Interviewer: The target is a tetratricopeptide repeat protein from Streptococcus.

Target sequence: MKLIEVFELVENHPDLKPYVEKILKKHKKTNCSYLESLNHLAYLLYLYGQKELAKKLLDILLQIPFEGDYNSWTFVESSIVLLAYMEKQTENQVSIYQNLLLSPLDSGEESTRKIRRRVHQRFLNGDTLEQKLAKIEQASTLTSEIEWRLLYLADLLKLQLFSAESTLDEADIQSKIEEQIERLQSFIKEQGMYVLFPFRV

Starting minibinder: GLTEEEREALRLAREAREAIERARETGDVDPAYHAYYDVIFHFYDNAAAFSPDNLKAAREEVEEFAKQVRELDDQ

Predicted starting complex, target first:
Amino acid sequence: MKLIEVFELVENHPDLKPYVEKILKKHKKTNCSYLESLNHLAYLLYLYGQKELAKKLLDILLQIPFEGDYNSWTFVESSIVLLAYMEKQTENQVSIYQNLLLSPLDSGEESTRKIRRRVHQRFLNGDTLEQKLAKIEQASTLTSEIEWRLLYLADLLKLQLFSAESTLDEADIQSKIEEQIERLQSFIKEQGMYVLFPFRV
Amino acid sequence: GLTEEEREALRLAREAREAIERARETGDVDPAYHAYYDVIFHFYDNAAAFSPDNLKAAREEVEEFAKQVRELDDQ
Repeated sequence: MKLIEVFELVENHPDLKPYVEKILKKHKKTNCSYLESLNHLAYLLYLYGQKELAKKLLDILLQIPFEGDYNSWTFVESSIVLLAYMEKQTENQVSIYQNLLLSPLDSGEESTRKIRRRVHQRFLNGDTLEQKLAKIEQASTLTSEIEWRLLYLADLLKLQLFSAESTLDEADIQSKIEEQIERLQSFIKEQGMYVLFPFRV
Repeated sequence: GLTEEEREALRLAREAREAIERARETGDVDPAYHAYYDVIFHFYDNAAAFSPDNLKAAREEVEEFAKQVRELDDQ
């Protein structure tokens, strides 16, 4: 499926149509802002119950070449996390994420090393679930912007993906993820998608 | 006193403000977007090193930068 076909299907959702229009107008600004916009659209599609369309968009996103810069890698990592969470019954996506992020801390490119250190600091340690949630919440609190709330959700999804390595109760993490999804859905209904634009997008 | 991360945030915010100002003069918003991303991800990566008051101030400044960059990009 091509990206334009994804956008055409998204335009059937009145709440998302202005977002797609803004992405199309700003498509050539930078690879980072483009990857950010596609990542946010995929998360919003997931939140709107359009899981299959979100997966197709993420598959396309992960094939987009980029310069390997840290900011772009952050959106690529967030995209892998959502895809792995949605496909948690398939070992392939979890294995790719684990190989990228659980490799030796000092191996690979500088940008992936920074992400790997962040993952270990927040998720792969001896902290209790409560302590991990506090770190995630501190990183994302006090913002009205949907982008910060999506970063919080992505960190919750990472807790679920690493629950076995951290010996955490999967049911407790899943309850927090569902709570945050409900809060995001309510926030989006109250604010409308129209305030979520675009570059920030 | 400020933590090292809080001092770095002040530096990045100044650079973002300067990049926004230059974007008004040149019409090229890409440097402003890059400076804005640098502020966001510094904050996201280092929030534990900020006092609660400074976290709130950083959030408000990020929202203001986003507004200004959007306004420039929409012109």

Designer: Every structure and binding outcome discussed here is a computational prediction, not a measurement.

Interviewer: What does Ala66Ser do in the binder's third helix?

Designer: It is predicted to be harmless but no help, so the starting design remains the parent sequence, the one to beat. Alanine has no stable contact, and serine only grazes target Phe199. Elsewhere, binder Arg59 loses its hydrogen bond to the backbone of target Leu142.

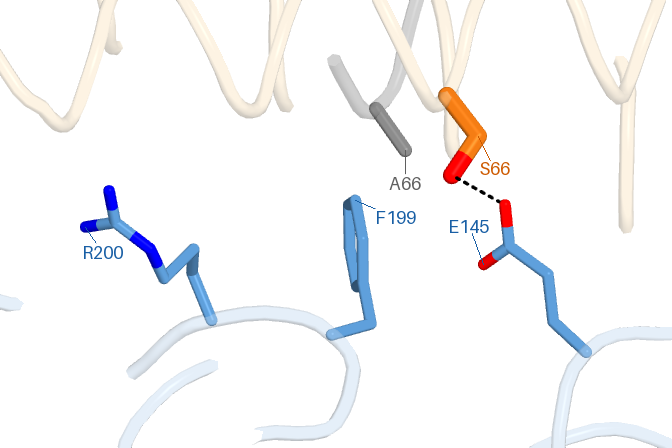
Ala66Ser, with the old side chain gray, the new one orange, and target Glu145, Phe199 and Arg200 blue. Throughout, dashed lines are the polar contacts of just the one model drawn; the description keeps to bonds found in a majority of the models.

Interviewer: How about Phe41Ala, Lys56Leu and Glu63Gln together?

Designer: Predicted binding is weaker. In the parent sequence, Phe41 on helix 2 nestles among target Tyr70, Asn71, Thr74 and Phe75. On helix 3, Glu63 hydrogen-bonds to target Ser144, while Lys56 has no steady partner. The variant cannot be placed reliably. Losing the aromatic ring is a plausible cause, though it is not isolated.

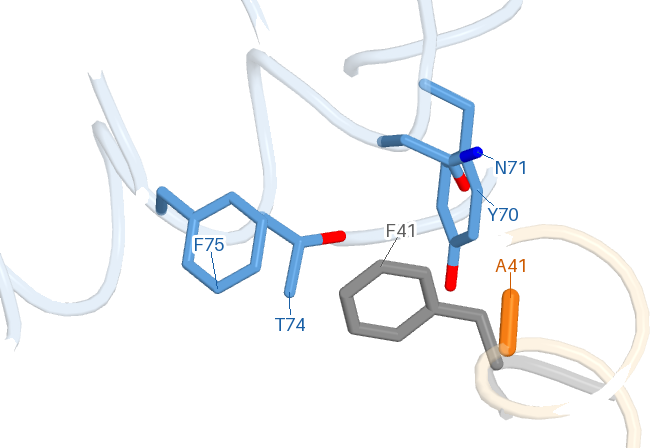
Phe41Ala laid onto the parent's pose, with target Tyr70, Asn71, Thr74 and Phe75.

Interviewer: And Tyr44Asp, Leu55Tyr and Asp74Ala?

Designer: That variant comes out behind in the prediction, with an uncertain pose. Tyr44, on helix 2, lies against target Arg118, Ala139, Trp148 and Leu151 and hydrogen-bonds to Asp155. Aspartate would give up that packing and might repel Asp155. On helix 3, the edits also enlarge the lightly engaged Leu55 and remove Asp74's salt bridge to target Lys22.

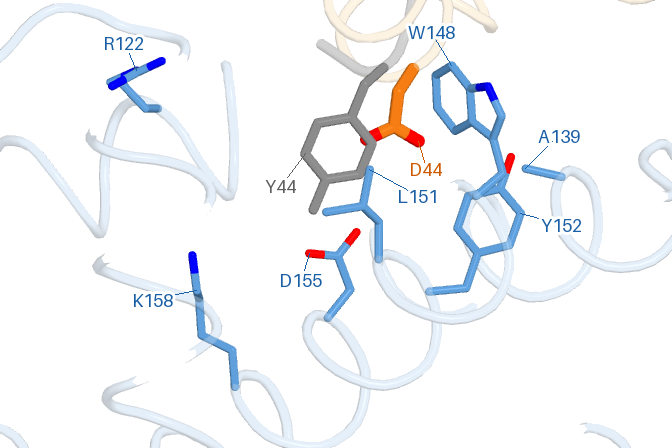
Tyr44Asp, with target Arg122, Trp148, Leu151 and Asp155.

Interviewer: What happens with Asp30Trp, Ala66Glu and Asp74Trp?

Designer: They are expected to reduce affinity. Asp30, early in helix 2, rests against target Lys29 and Thr30, Asp74 pairs with target Lys22, and Ala66 is unengaged. The new contacts are unresolved, but trading two acids near lysines for bulky rings probably sacrifices favorable charge pairing.

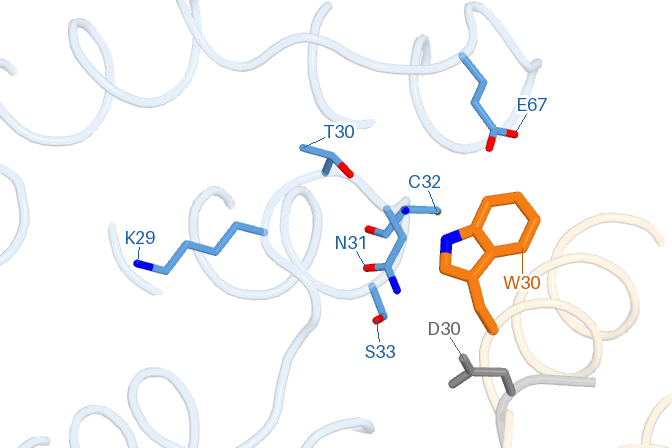
Asp30Trp, with target Lys29, Thr30 and Asn31.

Interviewer: What about Asp45Asn with Ala47Leu?

Designer: This helix 2 pair is predicted to be harmful. Asp45 hydrogen-bonds to target Tyr70 and forms a salt bridge with Arg118, while binder Ala47 fits against target Gln138 and Ala139. No dependable pose emerges. Neutral asparagine cannot keep the salt bridge, and leucine may crowd the fit.

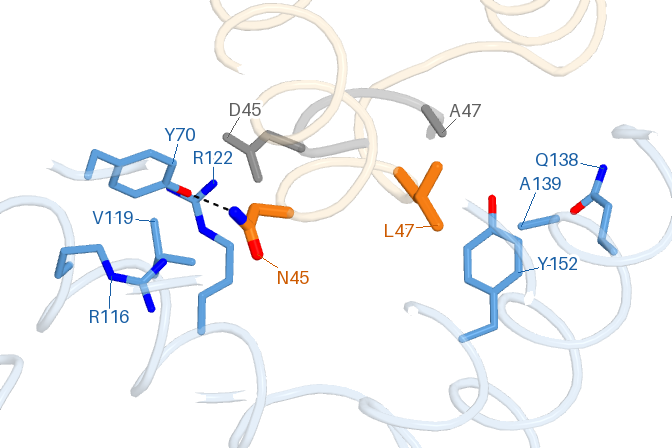
Asp45Asn and Ala47Leu, with target Tyr70, Arg122, Gln138 and Ala139.

Interviewer: And Asp30Leu alone?

Designer: It comes out behind in the prediction. Where aspartate meets target Lys29 and Thr30, leucine's contacts cannot be assigned. This single edit does implicate position 30, suggesting that an acid suits the neighboring lysine better than a hydrophobic group does.

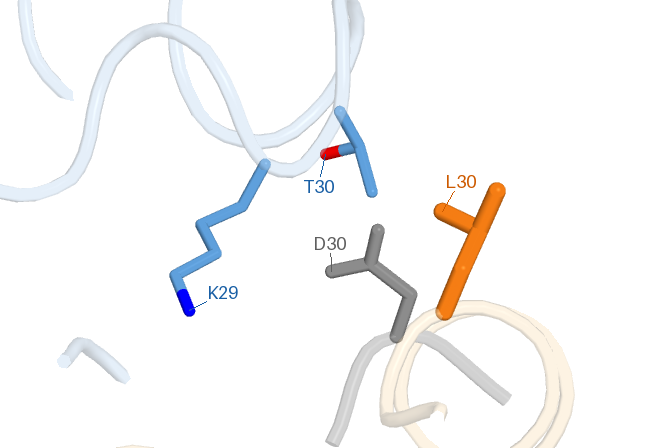
Asp30Leu, with target Lys29 and Thr30.

Interviewer: How do Tyr44Glu and Ala66Gln fare?

Designer: Predicted binding weakens, and the binder's placement is unclear. Ala66 has no regular contact to lose, so suspicion falls on position 44. Glutamate reaches farther than aspartate, but still offers target Trp148 and Leu151 no ring and brings negative charge toward Asp155.

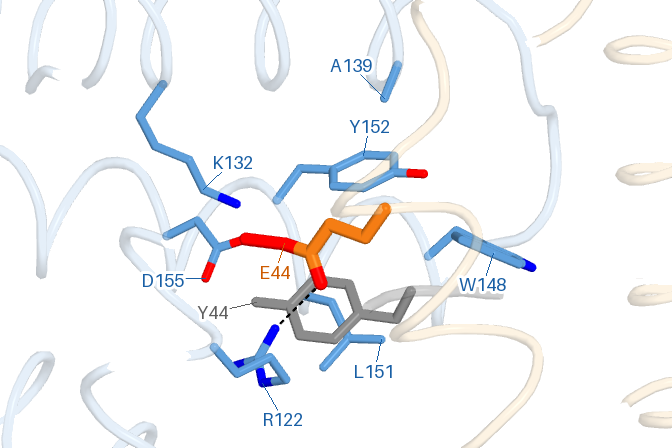
Tyr44Glu, with target Trp148, Leu151 and Asp155.

Interviewer: What of Tyr33Ala, Asp38Gln and Lys56Val?

Designer: Together they are predicted to be harmful. On helix 2, Tyr33 only brushes target Phe199 and Asp38 only brushes target Asn71, while Lys56 has no lasting contact. The variant lacks a trustworthy pose, and those faint contacts do not explain the loss.

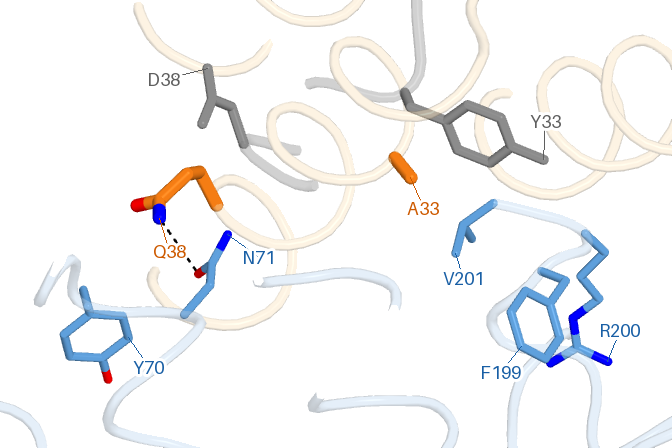
Tyr33Ala and Asp38Gln, with target Tyr70, Asn71 and Phe199.

Interviewer: What does Tyr36Trp do?

Designer: It comes out about level in the prediction, so the parent sequence is still the starting design. Tyr36, on helix 2, skims target Phe199. The tryptophan variant cannot be positioned with confidence, so there is no evidence that the larger ring adds anything.

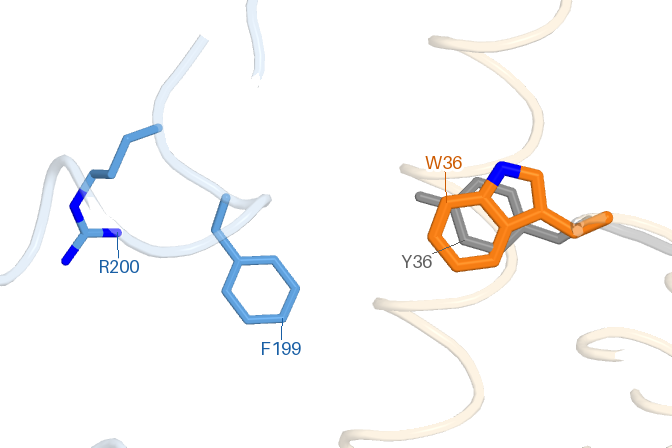
Tyr36Trp, with target Phe199 and Arg200.

Interviewer: And Tyr37Val with Ala47Ser?

Designer: The pair is expected to reduce affinity. Tyr37, on helix 2, lies along target Cys32, Ser33 and Glu36 and hydrogen-bonds to that glutamate. Valine lacks both the reach and the hydroxyl, while serine adds polarity beside target Gln138 and Ala139. Either could matter, and the new geometry is uncertain.

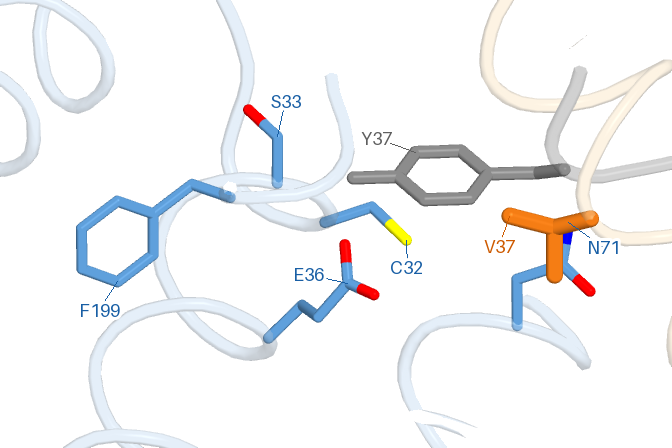
Tyr37Val, with target Cys32, Ser33 and Glu36.

Interviewer: How about Ile40Asn, Ala66Ser and Lys67Arg?

Designer: Predicted binding is stronger, and this becomes the parent sequence. On helix 2, Ile40 leans on target Trp148, whereas asparagine just reaches Glu147. Ser66 has no steady partner, but its neighbor Arg67 meets target Val201, where lysine had no stable contact. Binder Ala47 loosens from target Gln138, and Arg59 loses its bond to target Leu142. Since Ala66Ser alone is neutral, the gain probably involves the other edits, but the contacts do not settle which.

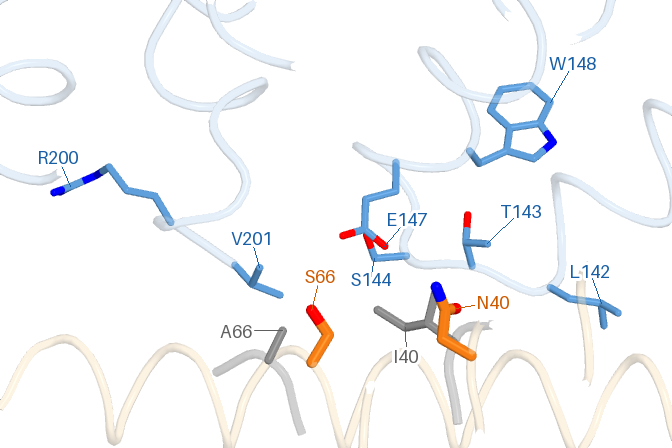
Ile40Asn and Ala66Ser, with target Glu147, Trp148, Arg200 and Val201.

Interviewer: What about Tyr44Arg, Leu55Tyr and Ser66Asn?

Designer: They come out behind the new parent sequence in the prediction. There, Tyr44 hydrogen-bonds to target Arg122 and Asp155 and touches Leu151, Leu55 rests on target Leu142, and Ser66 is free. Arginine might be repelled by Arg122, or tyrosine might be too large at 55, but no reliable pose confirms either idea.

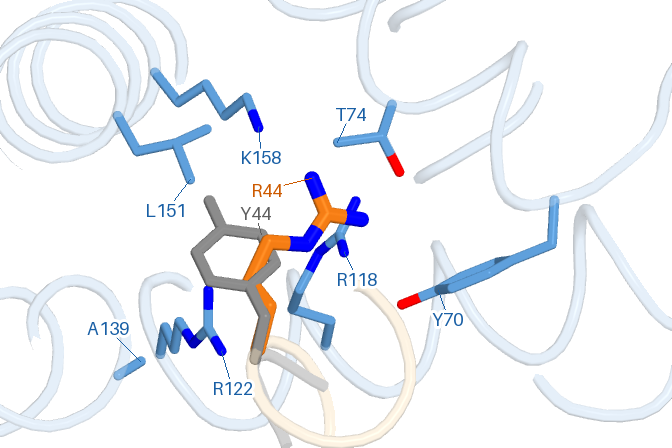
Tyr44Arg laid onto the parent's pose, with target Arg118, Arg122 and Leu151.

Interviewer: And Tyr37Phe, Tyr44Phe and Ala47Glu?

Designer: The set is predicted to be harmful, and its contacts are unresolved. Both rings remain, but without the hydroxyls that can bond to target Glu36 and Asp155. That suggests the hydroxyls matter, although swapping the small Ala47 for an acid near target Gln138 could also be responsible.

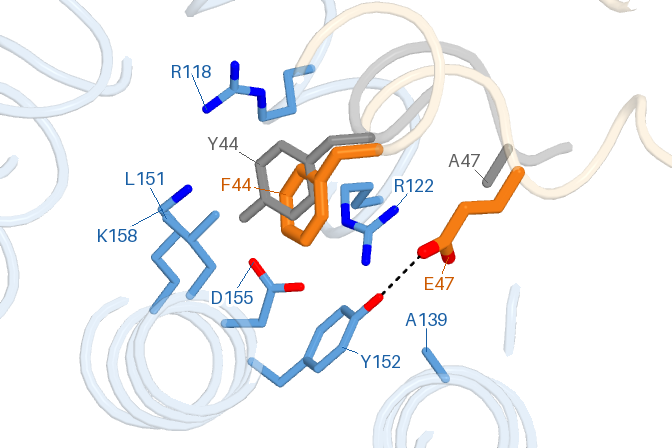
Tyr44Phe and Ala47Glu, with target Arg122, Ala139, Leu151 and Asp155.

Interviewer: What does Pro52Leu do?

Designer: It is expected to enhance affinity and joins the parent sequence. Proline, at the start of helix 3, has no consistent contact, whereas leucine settles against target Gln138. The pose also shifts: binder Asn40 now hydrogen-bonds to target Trp148, and Tyr44 touches target Ile136 and bonds to the backbone of Leu151. The benefit may come from both leucine's nonpolar reach and this repositioning.

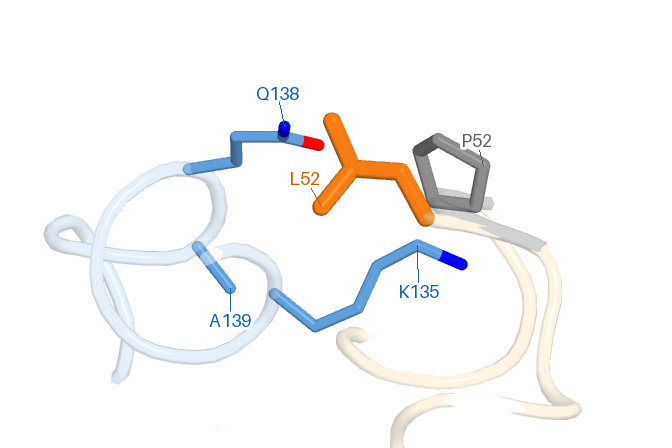
Pro52Leu, with the old binder laid onto the new pose beside target Lys135, Gln138 and Ala139.

Interviewer: How do Glu63Ala and Arg70Gly fare?

Designer: This helix 3 pair comes out ahead in the prediction and is carried forward. Glu63 hydrogen-bonds to target Thr143 and Ser144 and pairs with Arg200, while alanine instead sits against Glu145. Binder Arg70 contacts target Pro198 and bonds to its backbone, while glycine merely grazes Phe199. Elsewhere, Tyr33 gains a hydrogen bond to target Lys26, and Leu52 reaches target Lys135. Smaller residues may let the binder seat better, or removing an acid near Glu145 may ease repulsion. Neither edit is isolated.

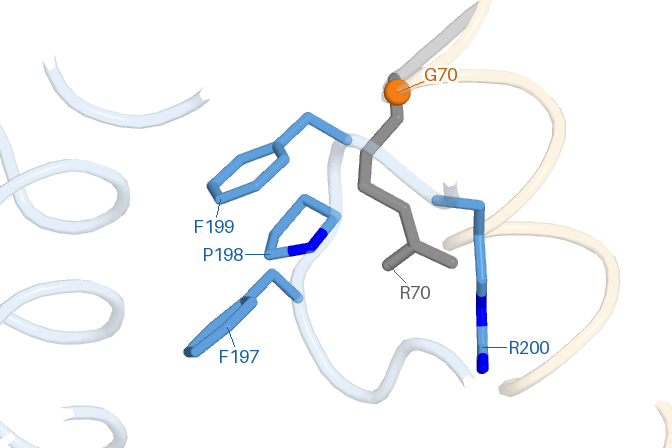
Arg70Gly, with target Phe197, Pro198, Phe199 and Arg200.

Interviewer: What about Phe41Tyr with Arg59Trp?

Designer: Predicted binding is far weaker. Tyrosine keeps phenylalanine's contacts with target Asn71, Thr74, Phe75 and Leu151. On helix 3, tryptophan stays against target Thr143, Glu145 and Trp148 and adds a hydrogen bond to Thr143, but loses arginine's salt bridge to Glu147. Binder His34 gains contact with target Asp69, while Leu52 and Ala63 part from target Ala139 and Glu145, respectively. The lost charge pair may be costly, as may burying a hydroxyl at 41.

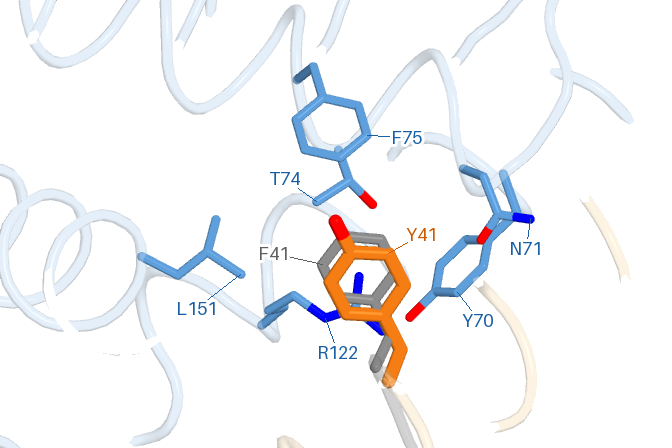
Phe41Tyr, with target Asn71, Thr74, Phe75 and Leu151.

Interviewer: And Tyr36Lys with Tyr44Met?

Designer: That variant falls far behind in the prediction, with no credible pose. In the parent sequence, Tyr36 now hydrogen-bonds to target Glu147. Tyr44 sits among target Lys132, Ile136, Trp148 and Leu151, bonding to Asp155 and the backbones of Leu151 and Tyr152. Flexible methionine probably cannot replace that ring and hydroxyl, though the lysine may share the blame.

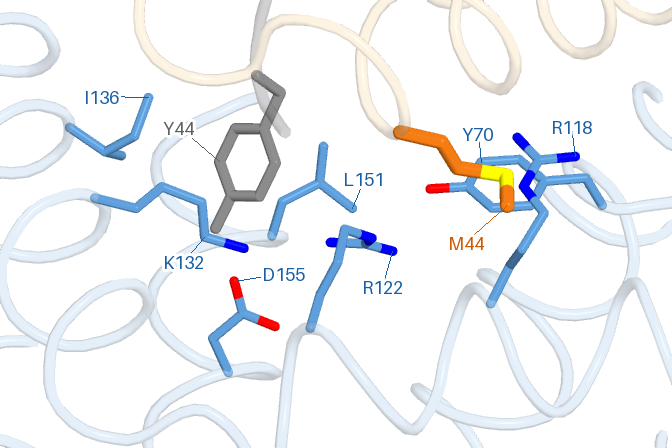
Tyr44Met laid onto the parent's pose, with target Lys132, Ile136, Leu151 and Asp155.

Interviewer: What happens with Tyr33Gln, Asp38Pro and Ser66Gly?

Designer: They are expected to reduce affinity. Tyr33 bonds to target Lys26 and touches Ser33, whereas glutamine bonds to Asn31. Binder position 38 still skims target Asn71, and position 66 trades a faint contact with target Pro198 for one with Phe199. Binder Tyr44 and Lys56 gain some packing, while Ala47, Leu52 and Arg59 lose some. Proline and glycine both tend to destabilize helices, which may contribute.

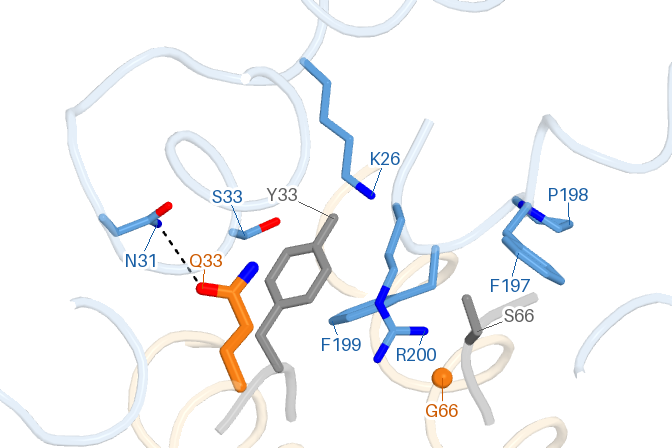
Tyr33Gln and Ser66Gly, with target Lys26, Asn31, Ser33, Pro198 and Phe199.

Interviewer: Which design ranks highest overall?

Designer: The one carrying Ile40Asn, Pro52Leu, Glu63Ala, Ala66Ser, Lys67Arg and Arg70Gly. Its predicted binding is far stronger than the starting design's, and its interface is modelled with confidence.

Its sequence: GLTEEEREALRLAREAREAIERARETGDVDPAYHAYYDVNFHFYDNAAAFSLDNLKAAREEVAEFSRQVGELDDQ

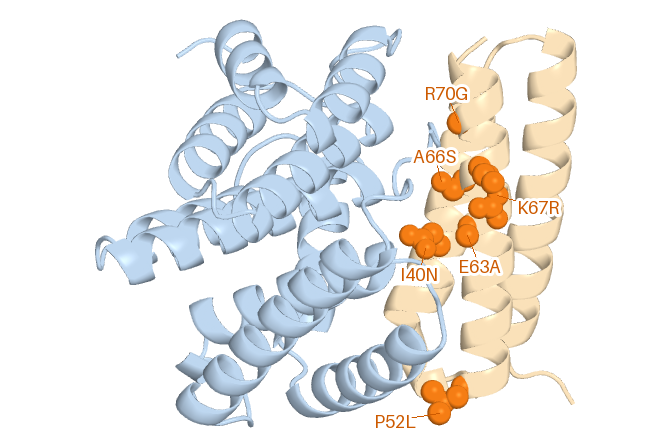
The final complex, with the target pale blue, the binder pale orange and side chains that differ from the start as orange spheres.

Interviewer: So what does this target want from a binder?

Designer: The predictions favor an aromatic core on helix 2. Tyr44 packs near target Trp148 and Leu151 while bonding to Asp155, Tyr37 bonds to target Glu36, and Phe41 covers target Thr74 and Phe75. Beside them, Tyr33, Tyr36 and Asn40 supply hydrogen bonds, and a small Ala47 fits against target Lys135 and Ile136.

On helix 3, they favor leucine at 52, an edit that helps on its own, and small residues at 63 and 70, supported only as a pair. The best model also keeps Leu55 against target Trp148 and matches charges: binder Arg59 pairs with target Glu147, and binder Asp30, Asp45, Asp73 and Asp74 with target Lys28, Arg122, Lys26 and Lys22, respectively.

The predictions argue directly against leucine at 30. Less directly, because those edits come in groups, they argue against replacing the core aromatics, dropping the tyrosine hydroxyls, breaking these charge pairs or putting proline in the middle of helix 2.